# Designing a nanobody against a PASTA domain-containing protein

Target, a PASTA domain-containing protein from Micrococcales: MSLREKWADQERERQAANEERVRVREAERAKEAYKNSPVGLAETAYQNGDQFFQVEMEVSSLAGSHSSFGSSENRLVQAASTAVTLGQIEALGWHLEHAGYVFVETGSTSTNRVLATGQGVVTKGHVAGIYLFRRAGQKKI

Starting nanobody, numbered sequentially along the chain: EVQLVESGGGLVQAGGSLRLSCVASGITFNGGAKAWYRQPPGNERDWVATIGYEKAVYADSVKGRFTVSRDNAKNTLYLQMNSLEPEDTATYYCWDLRNYIWGQGTLVTVSS

Modelled complex:
């Protein structure tokens, strides 16, 4: 084996080792993200023997704009996966007991109208769903 | 160590059926939720189905065609896939929610 072939083999081994380290690091990040997700939190609560589990999830966000003529528009943009997530939580052994919805304001801006009296206001925030689950009892199959 | 090994993938014609298996080792399989995910070529992993302590839940795209089941005595999770469509082409992964581990995946290719 030539010295060039030896160096090429060592570089391939170094690259493979680095790729493995990256894969391991990414796997740990994904595991942590899942543990902090609504479904992961529900699994942890279930394993702990909790009788109730509550989670807050963003259902929609408010997006708005101002114009120099004093109008403002606030529009809810629905978050995509809430129904799927609720179904996954129930499959773990929970039963949805209650759903409540609150607006969580994170800020607002305002603009004076150029050609009229009054103010346009843009409110920033989102609608949060607060979901209370009760442990489904013994399976009745 | 804890491992999940998927099998049963392959090439199948549209309208055909496949049964995937996921065998767990190094864990007690009789607790915790298990799931199937799939990753179409060039796309993110998508949730397919979850089977938990009391019931199974499916993605809308597979309802009525796919059935997840488990055999705790064999430490095995199954996915029965019927009426396969080309859009079902993906690498299928099992996921153990309790231990937070993925399997290696098994490729399913559905030809038209």

Every structure and binding effect described here is computed, not measured.

## Gly32Arg and Tyr100Met

Problem: The starting nanobody has no reliable pose, so its Gly32 (CDR1) and Tyr100 (CDR3) have no assignable contacts. What do arginine and methionine do there?

Solution: Computed binding goes down. This candidate also lacks a reliable pose, leaving no contacts to explain the loss. The start remains the running best.

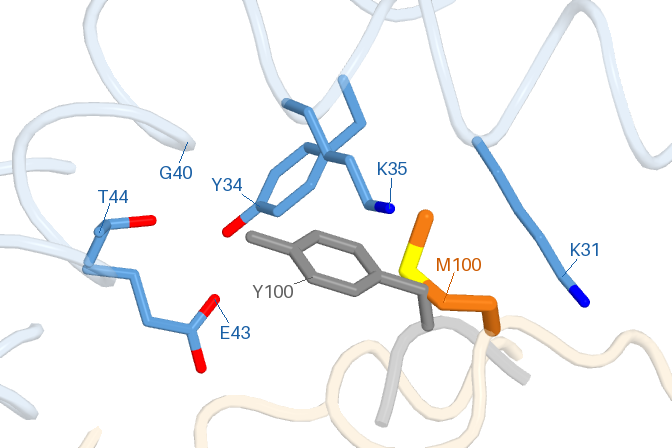
Tyr100Met near target Lys31, Tyr34 and Lys35, with the old side chain gray, the new one orange and target residues blue. Throughout, dashed lines are the polar contacts of just the one model drawn; the text counts only contacts that most of the models share.

## Tyr53Arg

Problem: The nanobody's Tyr53, in CDR2, likewise has no defined partners. How does arginine compare?

Solution: Predicted affinity rises, and the replacement is kept. A credible pose appears, in which Arg53 forms a salt bridge with target Glu43, lies against Tyr46 and Leu92, and hydrogen-bonds to the backbones of Ala91 and Leu92. Together these contacts may help settle the loop.

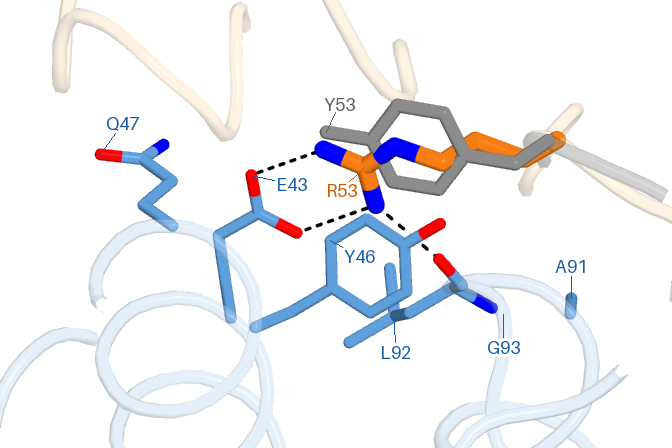
Tyr53Arg with target Glu43, Tyr46, Ala91 and Leu92.

## Leu97Ile and Tyr100Phe

Problem: In CDR3, Leu97 rests on target Tyr34 and Glu43, while Tyr100 lies against Lys31, Tyr34 and Lys35 and hydrogen-bonds to Thr44. What follows from two conservative replacements?

Solution: The predicted gain is large, and both carry forward. Ile97 keeps leucine's partners and adds target Leu92. Phe100 gives up the hydrogen bond, retains the packing and adds Glu43. Closer nonpolar fit is a plausible reason, though neither replacement can be credited alone.

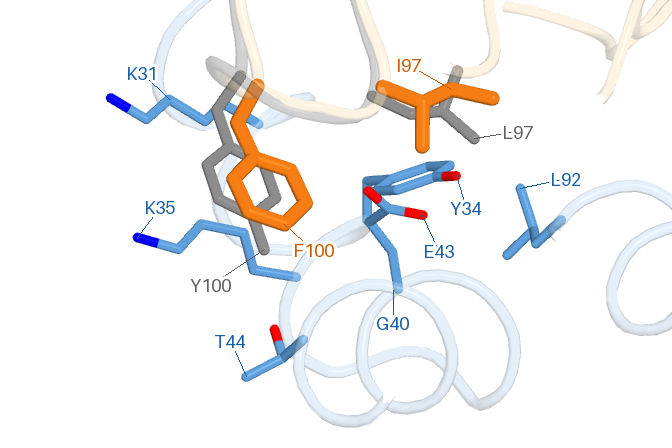
Leu97Ile and Tyr100Phe with target Lys31, Tyr34, Lys35, Glu43 and Leu92.

## Arg53Asn

Problem: The nanobody's Arg53 pairs with target Glu43 and touches Tyr46, Ala91 and Leu92. Can a shorter, neutral asparagine serve?

Solution: Computed binding goes down sharply, so Arg53 stays. No dependable pose remains. Losing arginine's contacts may contribute, but that does not show that any one of them is indispensable.

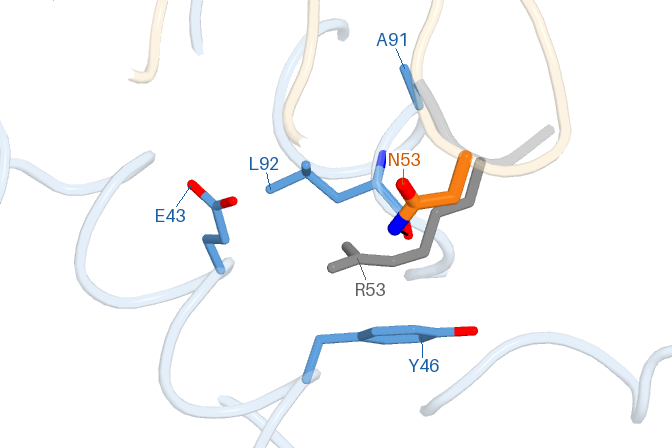
Arg53Asn with target Glu43, Tyr46, Ala91 and Leu92.

## Glu54Trp and Val57Ser

Problem: In CDR2, Glu54 grazes target Ala91 and Ala136, and Val57 sits against Gly87 and Ala91. What if the first becomes bulky and the second small and polar?

Solution: A large predicted loss rules out the pair, and the pose becomes uncertain. Serine may give up useful nonpolar contact, or tryptophan may be hard to accommodate; this candidate cannot separate the two.

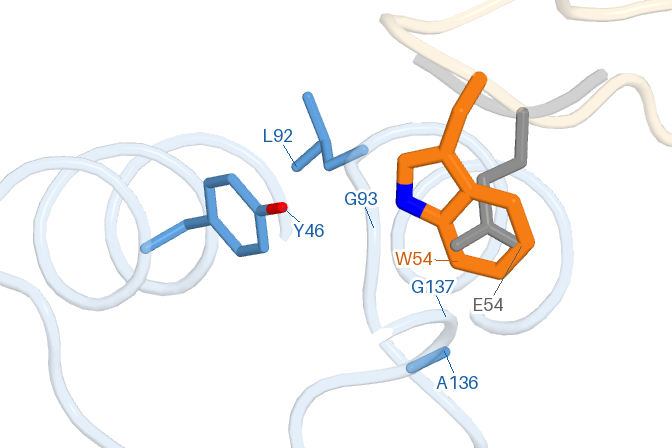
Glu54Trp with target Leu92, Ala136 and Gly137.

## Gly52Leu and Arg98Ile

Problem: Gly52 in CDR2 only brushes target Ala91, and Arg98 in CDR3 hydrogen-bonds through its backbone to Gln47. How do two hydrophobic replacements fare?

Solution: Predicted affinity falls steeply, and neither is kept. The model finds no convincing pose. Isoleucine could in principle preserve a backbone bond, so crowding at position 52 is a reasonable but unproven suspect.

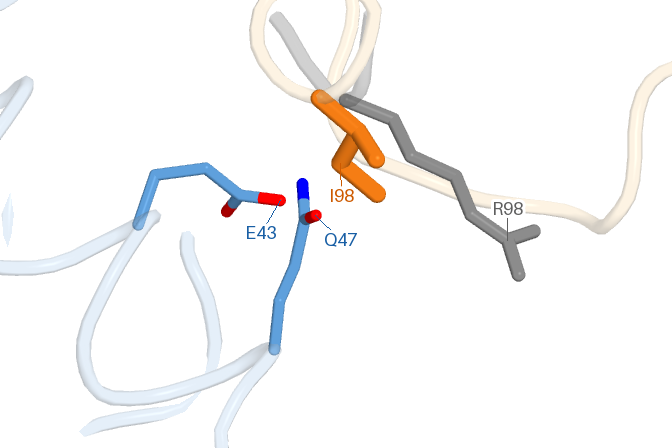
Arg98Ile with target Glu43 and Gln47, the two designs superimposed.

## Ala56Thr

Problem: Ala56 in CDR2 has no persistent contact with the target. Does threonine make a difference?

Solution: Computed binding goes up, making this the running best. Thr56 has no lasting target contact either, so the interface does not explain the gain. An effect on loop shape is possible.

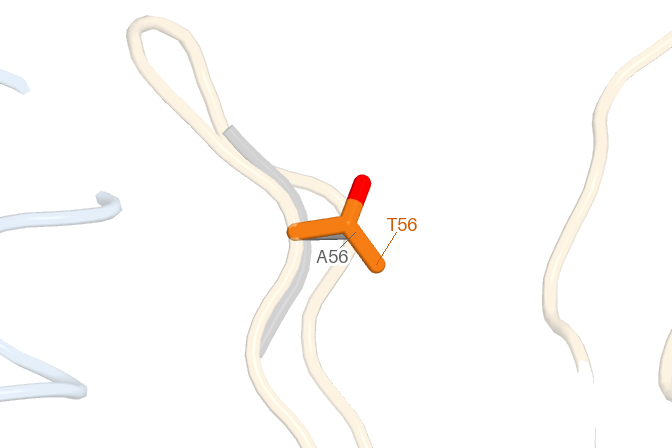
Ala56Thr, with no target residue close enough to be drawn.

## Gly52Met

Problem: The nanobody's Gly52 makes only glancing contact with target Ala91. What does a long, flexible methionine do there?

Solution: The result is a large predicted loss, and glycine stays. Met52 lies against target Glu43, Tyr46 and Gln47, but the nanobody now sits differently. The earlier pose probably leaves little room here, or needs a backbone shape that glycine allows.

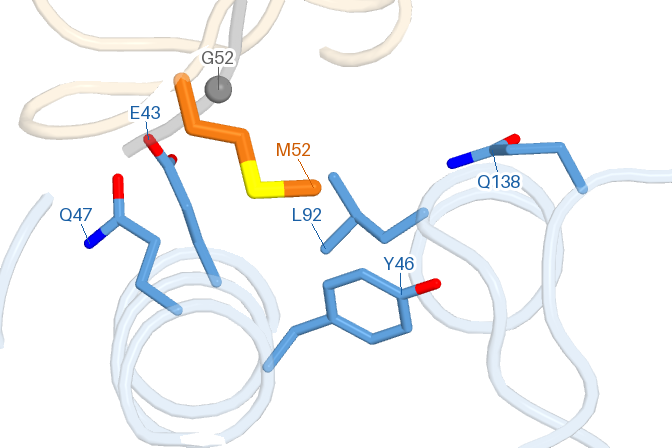
Gly52Met with target Glu43, Tyr46 and Gln47, the two designs superimposed.

## Arg98Thr

Problem: The nanobody's Arg98 reaches target Gln47 through a backbone hydrogen bond. What happens with threonine in its place?

Solution: Predicted affinity holds about level, and the running best keeps arginine. Thr98 preserves the backbone bond and adds a hydrogen bond to target Glu43. Elsewhere, nanobody Trp95 gains a hydrogen bond to target Tyr34, while nanobody Trp102 loses contact with Ala30. These shifts may offset one another, and arginine's side chain appears dispensable.

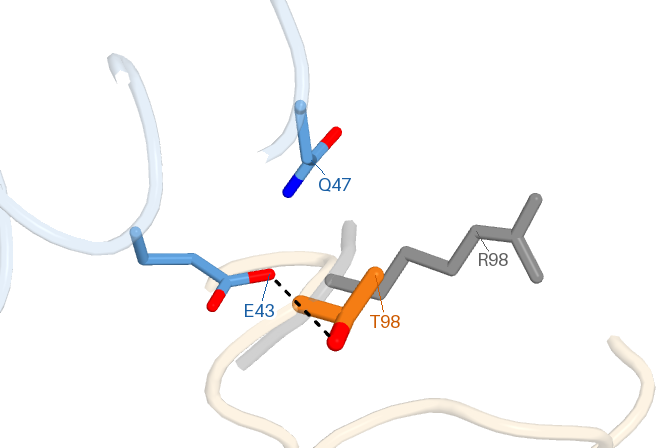
Arg98Thr with target Glu43 and Gln47.

## Ile97Arg

Problem: Ile97 in CDR3 nestles against target Tyr34, Glu43 and Leu92. How does arginine suit these neighbors?

Solution: Computed binding drops a long way, so isoleucine remains. The candidate has no trustworthy pose. Although target Glu43 offers an opposite charge, the space beside Tyr34 and Leu92 probably suits a compact hydrophobic group better.

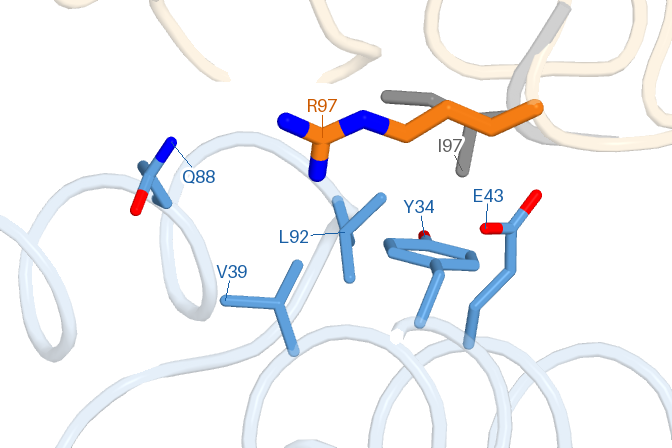
Ile97Arg with target Tyr34, Glu43 and Leu92.

## Gly52Leu and Arg53Pro

Problem: In CDR2, Gly52 skims target Ala91, while Arg53 engages Glu43, Tyr46, Ala91 and Leu92. What do leucine and proline bring?

Solution: Predicted affinity falls heavily, and the pair is dropped. No clear pose emerges. Leucine adds bulk where methionine was poorly tolerated, and proline restricts the backbone and removes its amide hydrogen. Either could disrupt the loop.

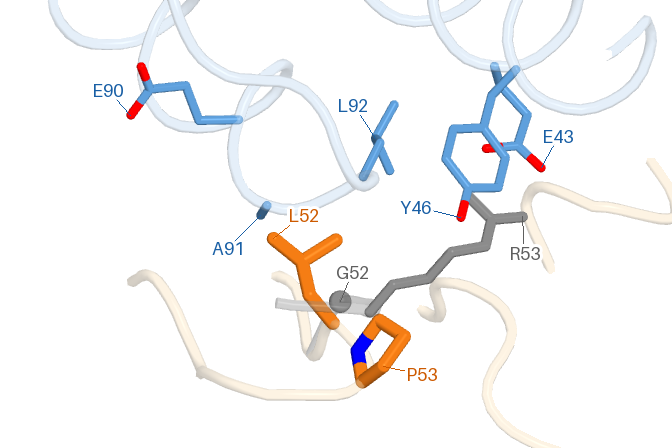
Gly52Leu and Arg53Pro with target Glu43, Ala91 and Leu92, the two designs superimposed.

## Asn30Arg and Arg53Asp

Problem: Asn30 in CDR1 has no consistent target partner, while Arg53 in CDR2 holds its salt bridge to target Glu43 and its contacts with Tyr46, Ala91 and Leu92. What if position 30 gains a charge and position 53 reverses its own?

Solution: This gives a predicted gain, and both replacements join the running best. Arg30 has no stable contact, and Asp53 only grazes target Ala91 and Lys139. Elsewhere, nanobody Ala33 now meets target Leu92, Thr50 meets Ala91, and Trp102 hydrogen-bonds to the backbone of Ala27.

A subtle reseating may outweigh the lost salt bridge, which is evidently not required. Neither replacement is isolated, and the contacts do not explain why aspartate is tolerated here when asparagine was not.

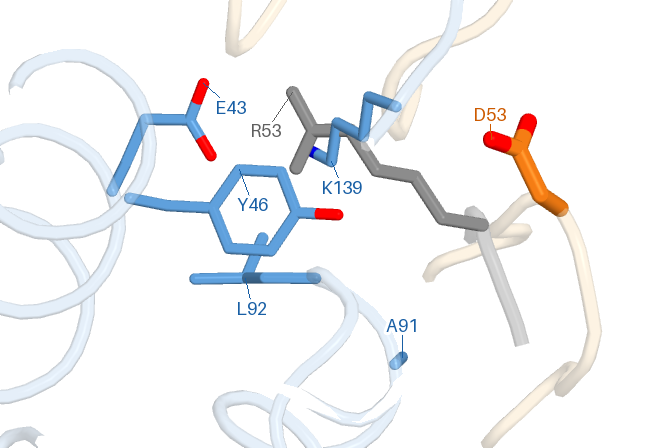
Arg53Asp with target Glu43, Ala91 and Lys139.

## Arg30Lys and Ile97Leu

Problem: The nanobody's Arg30 makes no sustained contact, and its Ile97 touches target Tyr34, Glu43 and Leu92. How do their close chemical relatives compare?

Solution: Computed binding goes down, and neither is adopted. Lys30 also lacks a steady partner, while Leu97 keeps Tyr34 and Glu43 but loses Leu92. This fits the idea that isoleucine's branching fills the site better, although a contribution from lysine cannot be excluded.

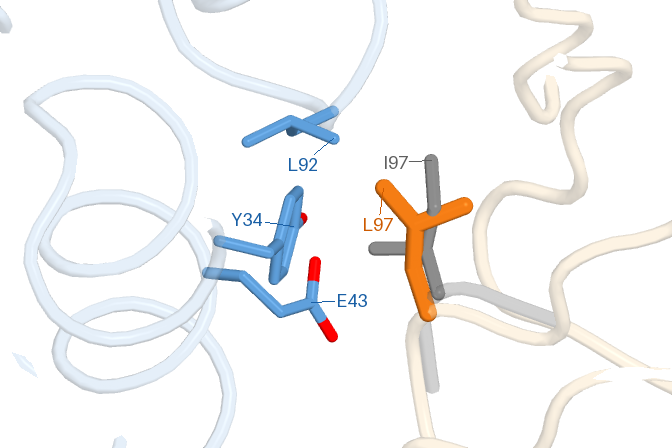
Ile97Leu with target Tyr34, Glu43 and Leu92.

## Glu54Arg

Problem: In the running best, Glu54 of CDR2 has no regular target contact. What does reversing its charge do?

Solution: Computed binding is essentially unchanged, so glutamate stays. Arg54 just reaches target Gly137, and nanobody Tyr37 gains contact with target Tyr34. Position 54 seems too peripheral for its charge to matter much.

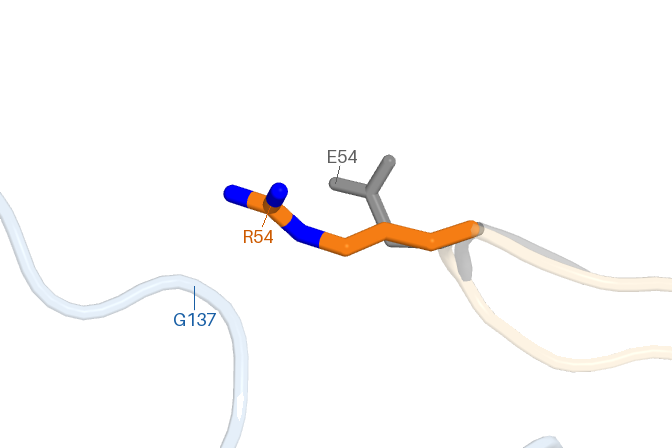
Glu54Arg with target Gly137.

## Ile97His

Problem: The nanobody's Ile97 sits among target Tyr34, Glu43 and Leu92. How does a polar ring fare there?

Solution: The predicted loss is large, and isoleucine is retained. His97 touches all three residues and even hydrogen-bonds to Tyr34, so the contacts alone do not explain the result. Burying a polar ring may cost more than that bond returns.

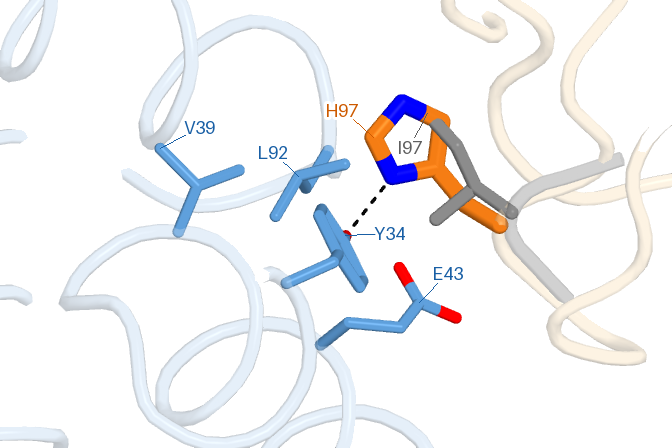
Ile97His with target Tyr34, Glu43 and Leu92.

## The overall best design

The best design carries Asn30Arg, Arg53Asp (originally tyrosine), Ala56Thr, Leu97Ile and Tyr100Phe. Its computed binding is far above the start's, and its interface is modelled with confidence.

Final sequence: EVQLVESGGGLVQAGGSLRLSCVASGITFRGGAKAWYRQPPGNERDWVATIGDEKTVYADSVKGRFTVSRDNAKNTLYLQMNSLEPEDTATYYCWDIRNFIWGQGTLVTVSS

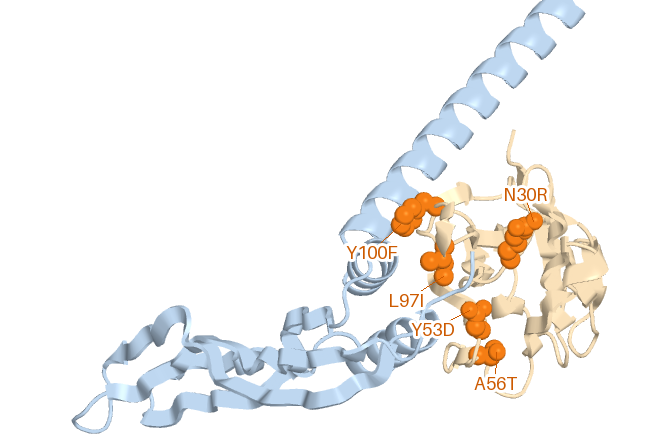
The final complex, with the target pale blue, the nanobody pale orange and side chains that differ from the start as orange spheres.

## What this target wants from a binder

The predictions favor nonpolar and aromatic packing against the target's helices. In CDR3, Trp95 and Phe100 cover target Lys31 and Tyr34, with Phe100 extending to Lys35 and Glu43. Position 97 does best with compact, branched isoleucine against Tyr34, Glu43 and Leu92. Position 98 bonds to Gln47 through its backbone and accepts arginine or threonine.

Around target Gly87, Ala91 and Leu92, the modelled nanobody presents the small side chains of Ala33, Thr50 and Val57, while its Lys55 pairs with target Glu90. The framework contributes too: Trp47 meets target Val84 and Gln88, Arg45 meets Ala30, and Trp102 meets Ala27 and Ala30. Most of these positions were never varied.

The predictions also favor glycine at nanobody position 52, threonine at 56, and aspartate at 53 in company with Arg30. They argue against bulk at 52, asparagine at 53, and charged or polar side chains at 97, even where a new hydrogen bond is on offer.